Editing a minibinder against an Acinetobacter OmpA family protein

The target is an OmpA family protein from an unclassified Acinetobacter, possibly just one domain of it: MIKPIEPSLDNINLAADSLFKFNGGKLNDLLPAGKSSLNELATKLNNQYARIDMIKLTGHTDRLGSEKYNQQLALQRALTVKNYLMNQGIAADKLSFASAGETQPVTNGCFDVQDRNALKACLQADRRVDVQILGIKKP

The starting minibinder is: DKDEELIKAVLEMIKEIIKQARETLSEEEIFEKVNELGETNPAFQLFSEGELYELFQKALEELEQ

Predicted structure:
């Protein structure tokens, strides 16, 4: 019995602190390490998939501060990542972007952390752009 | 208490930046200067993006009152 080829759903988390300068979200706010990470992602997308059906980019923040501002920052960051990938040759009709703001943490919220420096570090994983890739990987 | 003193100190620094820059820079440009301190100043580095935005808005409000 031959097993059918099934689409994969791949998830990549891009740390916002590595992508953008503090409170940055525009193309000119991308850090050198951020550009390197996005170049590597574009290479992966162009070379490791036989077919890409969808790439969804979702911006996320930690829970601290203004929820409305965090929603807007995350949206701007996701849009910038989309635009960067388009400039690297990824087809626009495969890309979508959204913002979850602070509402979809991957940490437990770090509510027991009292030291501010430790709290900011504890929440670092929530500050991210998630990349969901639906497609068929090359063998 | 330590957090309260830190917040007051950062808030007053932000107010000084606003006072010095508001005749020549837009609100957005002033916030960009504040964000540079979030990268380089140890006291500012203790706050996340959303928190520093809130402090900036509070500084603006207090200067208008």
């Amino acid at each position: 019995m031959i097993k059918p080829i099934e689409p994969s759903l791949d998830n990549i988390n891009l740390a916002a602190d590595s992508l953008f300068k503090f409170n940055g979200g525009k193309l000119n706010d991308l850090l050198p390490a951020g550009k390197s990470s996005l170049n590597e992602l574009a290479t992966k997308l162009n070379n490791q998939y036989a077919r890409i059906d969808m790439i969804k980019l979702t911006g996320h923040t930690d829970r601290l501060g203004s929820e409305k501002y965090n929603q807007q920052l995350a949206l701007q960051r996701a849009l910038t990542v989309k635009n960067y990938l388009m400039n690297q040759g990824i087809a626009a009709d495969k890309l979508s972007f959204a913002s979850a703001g602070e509402t979809q943490p991957v940490t437990n919220g770090c509510f027991d952390v009292q030291d501010r420096n430790a709290l900011k570090a504890c929440l670092q994983a929530d500050r991210r752009v998630d990349v969901q890739i639906l497609g068929i990987k090359k063998p | 208490d330590k957090d309260e003193e830190l917040i007051k100190a950062v808030l007053e620094m932000i107010k000084e930046i606003i006072k010095q820059a508001r005749e020549t820079l837009s609100e957005e440009e002033i916030f960009e200067k504040v964000n540079e301190l979030g990268e380089t100043n140890p006291a500012f580095q203790l706050f996340s993006e959303g928190e520093l935005y809130e402090l900036f808005q509070k500084a603006l409000e207090e200067l208008e009152q």

All structures and outcomes here come from computation, and none has been measured.

Round 1 makes F47I and G50L in the starting design, our first reference, and the predicted verdict is greatly reduced binding. In the reference, binder loop residue F47 rests against target R116 and hydrogen-bonds through its backbone to target K120, while binder G50, in helix 3, shares a backbone hydrogen bond with target S66. The variant cannot be placed reliably. Leucine may not fit where the backbones come so close, but either edit could be responsible.

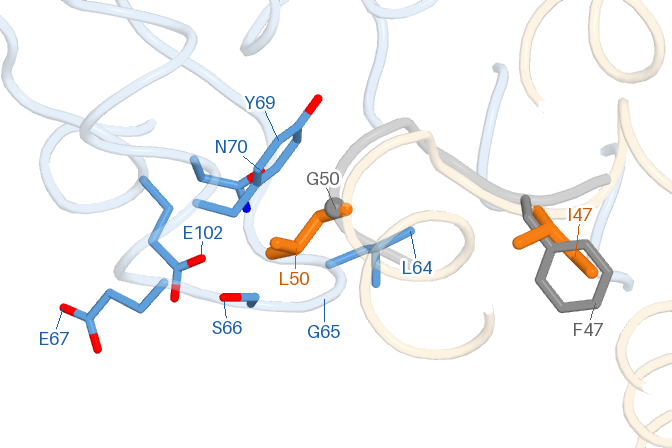
G50L and F47I are overlaid on the reference pose near target G65, S66 and Y69, with old side chains gray, new ones orange and target residues blue. These views use one predicted model apiece and draw its polar contacts as dashes; the description keeps to bonds found in a majority of the models.

Round 2 tries E28R and E51M, which render the binder far less sticky toward the target in the prediction. On helix 2, E28R turns a salt bridge with target K26 into two neighboring positive charges. On helix 3, binder M51 lies against target L64 and G65 but lacks the glutamate's salt bridge to target R116. Binder E39 also trades target F22 for a salt bridge with target K21. Losing two acids that face basic residues is the likely cost.

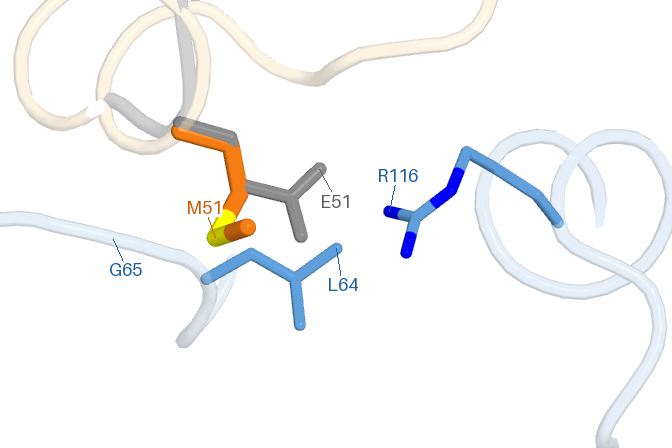
E51M is shown with target L64, G65 and R116.

Round 3 is S48L, and the computed result is much weaker binding. The loop serine hydrogen-bonds to target D62 and touches target L64. Leucine keeps the latter contact and reaches target K120, but has no hydroxyl to offer the aspartate, and binder F47 loses its backbone bond to that lysine. The spot seems to suit a small polar side chain.

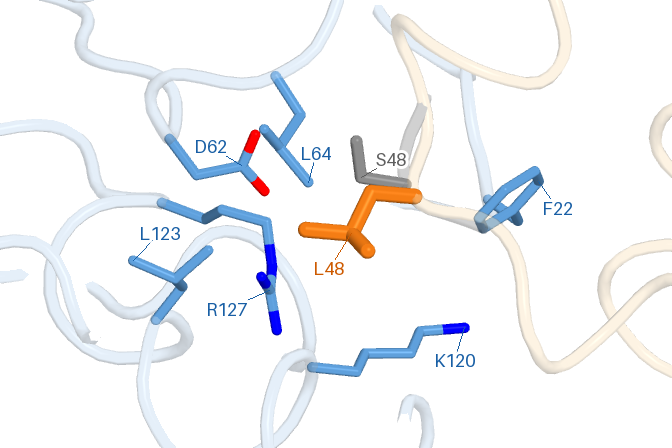
S48L is shown among target D62, L64 and K120.

Round 4 brings D3E and G38A, and the binder is expected to bind about as before. The longer acid on helix 1 preserves the salt bridge to target R116. On helix 2, alanine settles against target F22, which glycine only grazes, while binder E39 loses its contacts there. These changes may offset each other, and neither edit is kept.

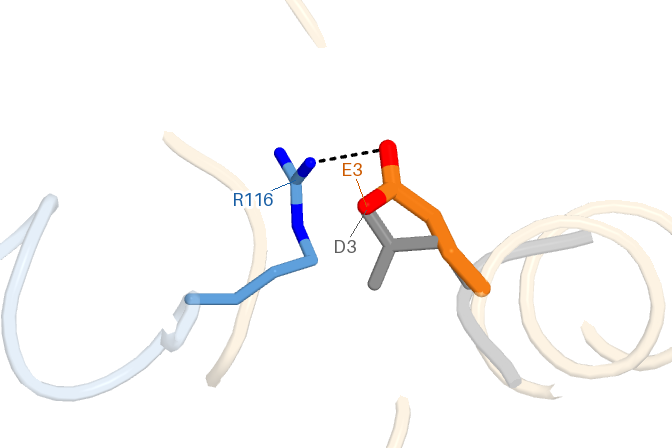
D3E is shown beside target R116.

In round 5, adding E51F should make binding far weaker. No dependable bound structure emerges, so there are no new contacts to read. Phenylalanine cannot replace the glutamate's salt bridge to target R116, and its ring may crowd target L64. As in round 2, a hydrophobic residue looks like a poor substitute for this acid.

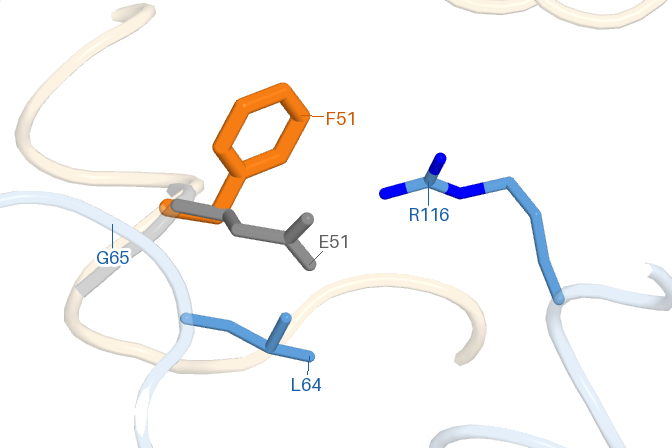
E51F is overlaid on the reference pose near target L64, G65 and R116.

Round 6 tests L52M, and this variant of the reference is predicted to be a stronger binder. Both side chains reach from helix 3 to target F22. With methionine, binder N35 also meets that residue, while binder E39 lets go of it. The flexible, unbranched chain plausibly fits the aromatic ring better. L52M is carried forward in the new reference.

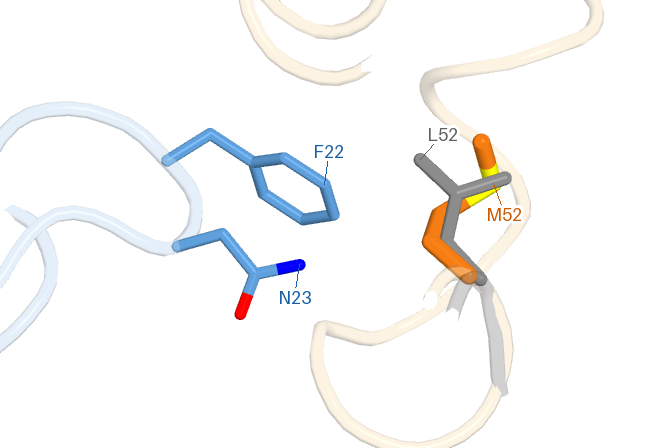
L52M is shown with target F22 and N23.

Round 7 pairs E49D with Y53H, and the modelled verdict is essentially unchanged binding. Binder E49, in helix 3, contacts target F22, N23 and L73 and forms a salt bridge with target R77, but sits near the target acids D17 and D62. The shorter aspartate keeps the favorable contacts, avoids those acids and adds a hydrogen bond to the backbone of target N23. Histidine leans on target Y69 as tyrosine does. However, binder G50 and E54 each lose a contact with target S66, which may cancel any gain. The reference stays.

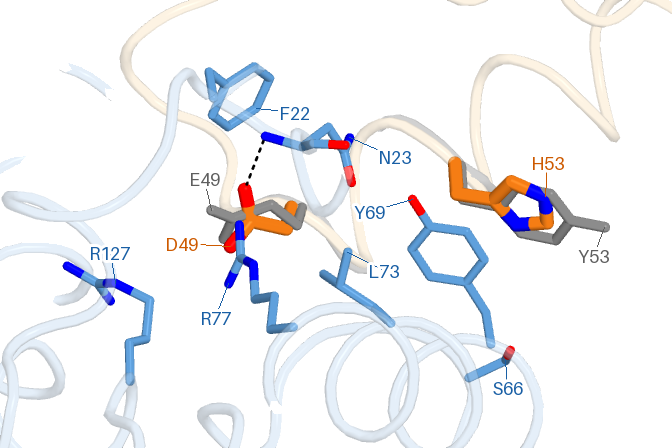
E49D and Y53H are shown with target N23, S66, Y69 and R77.

Round 8 combines E51D and M52Q, which are predicted to leave the binder much less sticky. Binder D51 retains target L64 and R116 and adds a hydrogen bond to the backbone of target G65, and binder Q52 still touches target F22. Yet binder N35 comes off that phenylalanine, and binder E49 loses its backbone bond to target N23. A polar amide may be a poor partner for the ring, though the shortened acid could also contribute.

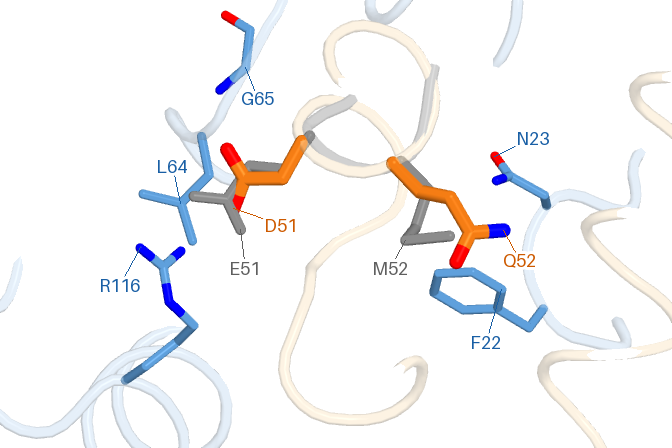
E51D and M52Q are shown with target F22, L64, G65 and R116.

Round 9 uses L6Q and Y53H, and computed binding is about unaltered. Binder position 6, on helix 1, only brushes target R116 with either side chain. Histidine maintains the contact with target Y69, and the backbone bond from binder G50 to target S66 disappears at no evident cost. Neither edit is adopted.

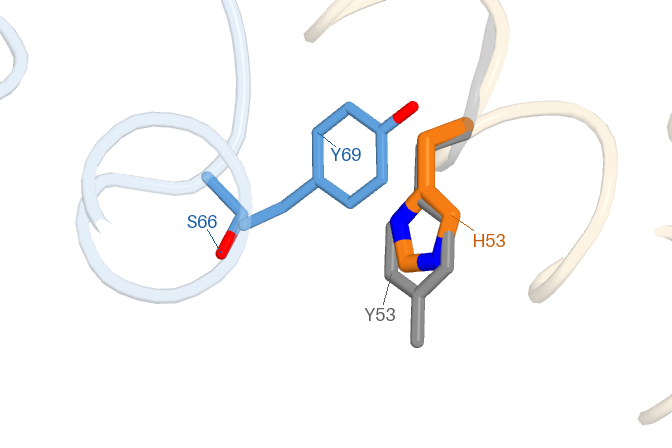
Y53H is shown with target S66 and Y69.

Round 10 introduces L6Q and Q45M, and the binder is now predicted to bind more readily. Binder Q6 stays at the fringe of target R116, and binder loop position 45 bonds to target K120 through its backbone before and after. Farther away, binder E39 regains its packing and hydrogen bond with target F22. Round 9 hints that Q45M matters more, but it is not isolated, and the local contacts do not explain the gain. Both edits join L52M in the reference.

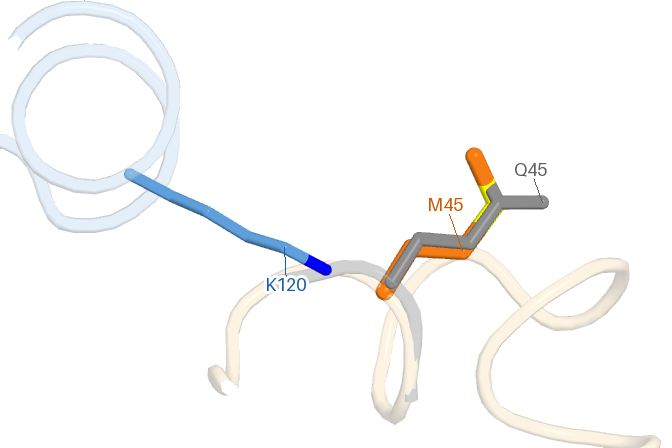
Q45M is shown beside target K120.

In round 11, adding N35L is expected to weaken binding sharply. This helix 2 asparagine touches target F22 and N23 and hydrogen-bonds to the latter. Leucine is similar in size but keeps only the packing against target N23. Binder E39 also loses target F22, and binder E49 its backbone bond to target N23, so the amide probably helps organize the whole patch.

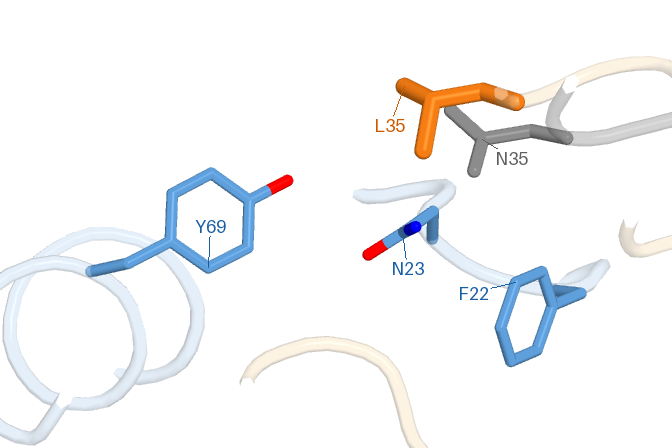
N35L is shown with target F22, N23 and Y69.

Round 12 takes Y53H alone, and the variant is modelled as about as effective a binder as the reference. Either ring lies against target Y69 and no other contact changes, suggesting that the tyrosine hydroxyl is dispensable. The reference keeps tyrosine.

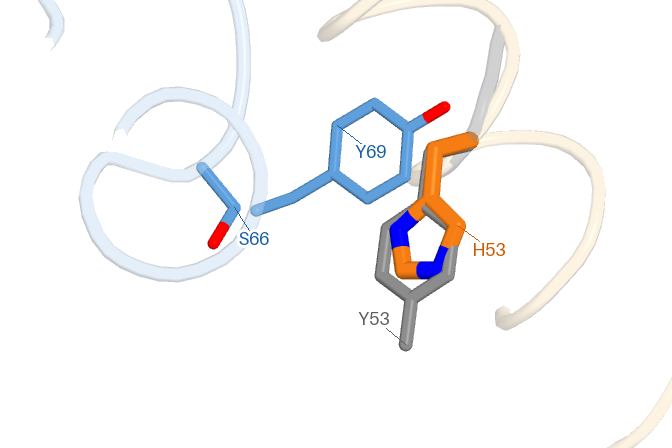
Y53H is shown next to target S66 and Y69.

Round 13 is the reversal M52L, and the predicted verdict is reduced binding. Leucine still meets target F22, so the contacts alone do not account for the drop. It agrees with round 6, though: methionine is favored over leucine in both backgrounds, and it stays.

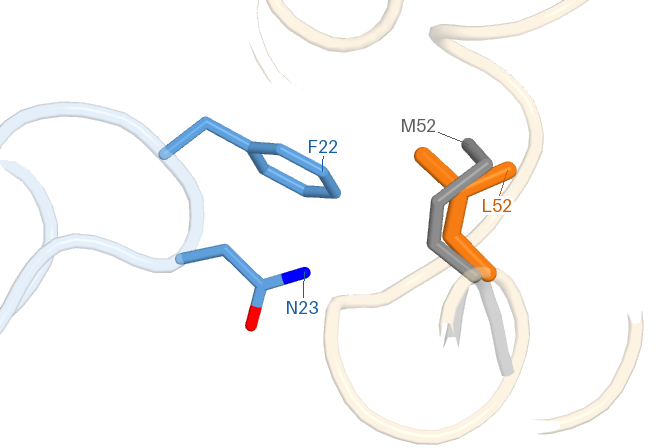
M52L is shown with target F22 and N23.

Round 14 applies E49D and Y53H to the current reference, leaving the modelled binder roughly as sticky as before. Aspartate again escapes the nearby acids and bonds to the backbone of target N23, and histidine holds target Y69. This time binder E54 loses both its packing and its hydrogen bond with target S66, perhaps another even trade. The pair is not kept.

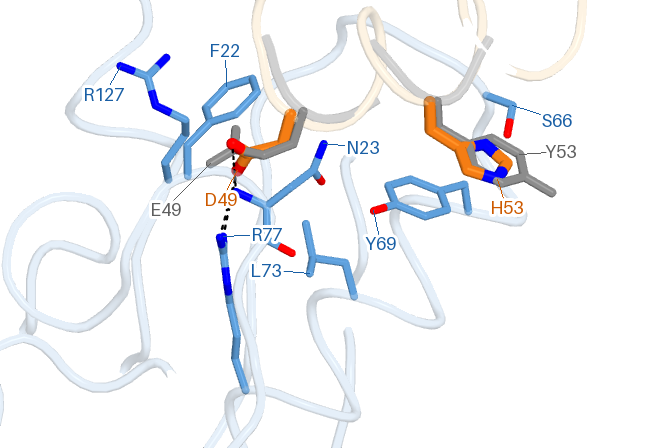
E49D and Y53H are shown among target N23, S66, Y69 and R77.

Round 15 makes F47E and G50Q, for which the computation gives far weaker binding. As in round 1, no trustworthy pose results. An acid might seem suited to target R116 and K120, but it removes the ring lying against the arginine, while glutamine adds bulk where the binder backbone meets target S66. The two effects cannot be separated.

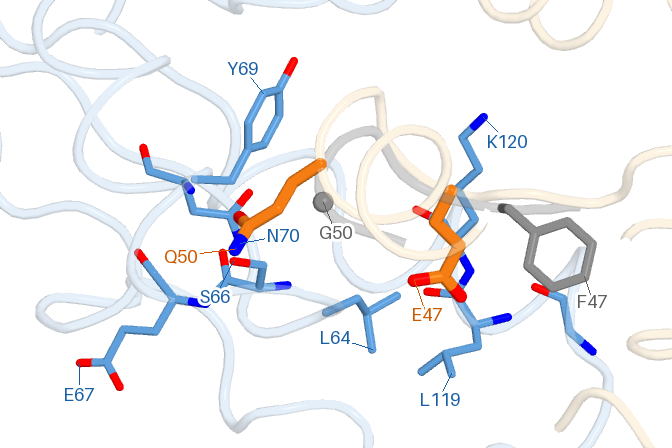
G50Q and F47E are overlaid on the reference pose near target S66, Y69, R116 and K120.

Round 16 joins G38A with E49D, and the binder is predicted to bind much less readily. Glycine's faint touch on target F22 gives way to no consistent contact. Binder D49 keeps its salt bridge to target R77 but has neither the contact with target F22 nor any hydrogen bond to target N23, and binder F31 leaves target Y69. Each edit is tolerated in earlier pairings, so the extra methyl may shift the binder in this particular context.

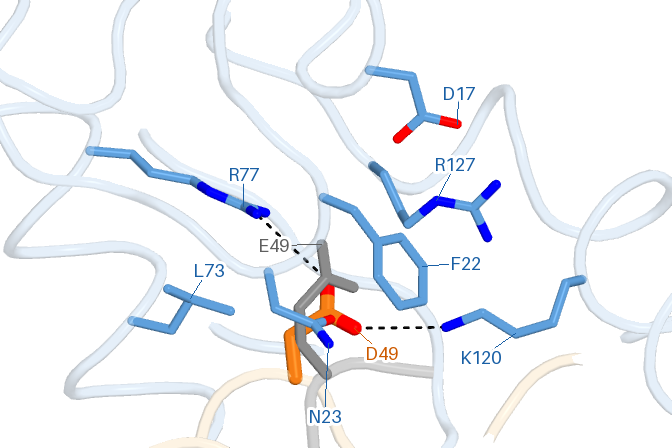
E49D is shown with target D17, F22, N23, L73 and R77.

In round 17, adding E49D alone should make no real difference to predicted binding. Aspartate preserves the contacts with target F22, N23, L73 and R77, gains the bond to the backbone of target N23 and avoids the like charges, all without net benefit. This points to G38A, by itself or in combination, as the trouble in round 16. The reference is unchanged.

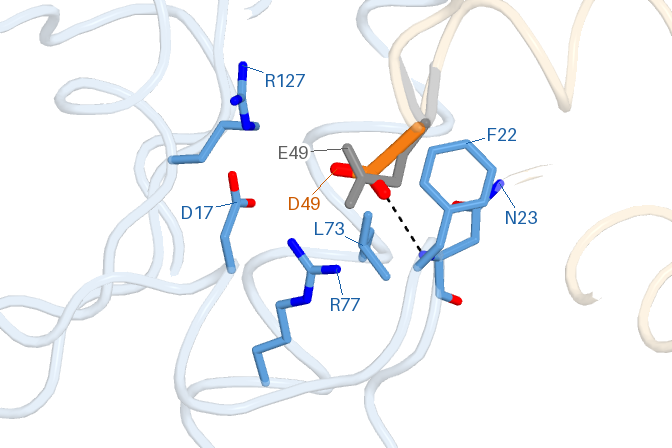
E49D is shown among target D17, F22, N23, L73 and R77.

The best design overall is that of round 10, which carries L6Q, Q45M and L52M and is predicted to bind better than the start, with a confidently modelled interface: DKDEEQIKAVLEMIKEIIKQARETLSEEEIFEKVNELGETNPAFMLFSEGEMYELFQKALEELEQ

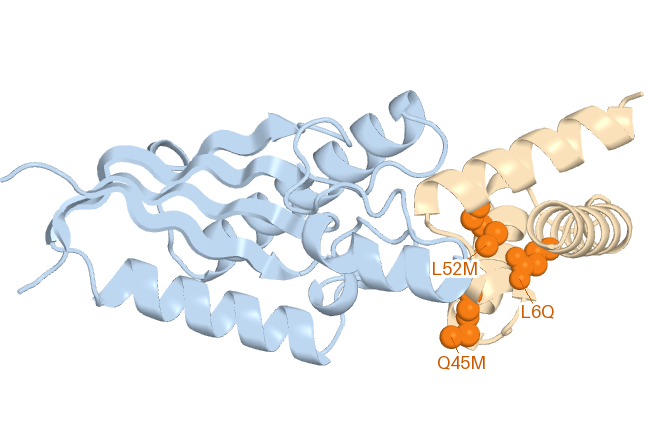
The final complex is shown with the target pale blue, the binder pale orange and the side chains from L6Q, Q45M and L52M as orange spheres.

For this target, the predictions favor a binder that surrounds target F22 and N23 with both hydrophobic and hydrogen-bonding groups: methionine at binder position 52 and asparagine at 35. They also favor acids facing the target's basic residues, with binder E28 opposite target K26, binder E51 opposite target R116, and either glutamate or aspartate at binder position 49 opposite target R77. Binder S48 supplies a small hydrogen-bonding partner for target D62, and either tyrosine or histidine at binder position 53 serves against target Y69. Binder Q6 and M45 are favored as a pair, for reasons that remain unclear.

The predictions argue against hydrophobic replacements for binder N35, S48 or E51, and against combining G38A with E49D or E51D with M52Q. Binder F47 and G50 are changed only together, but both attempts fare badly, so the safer choice is to keep an aromatic ring against target R116 and a glycine beside target S66.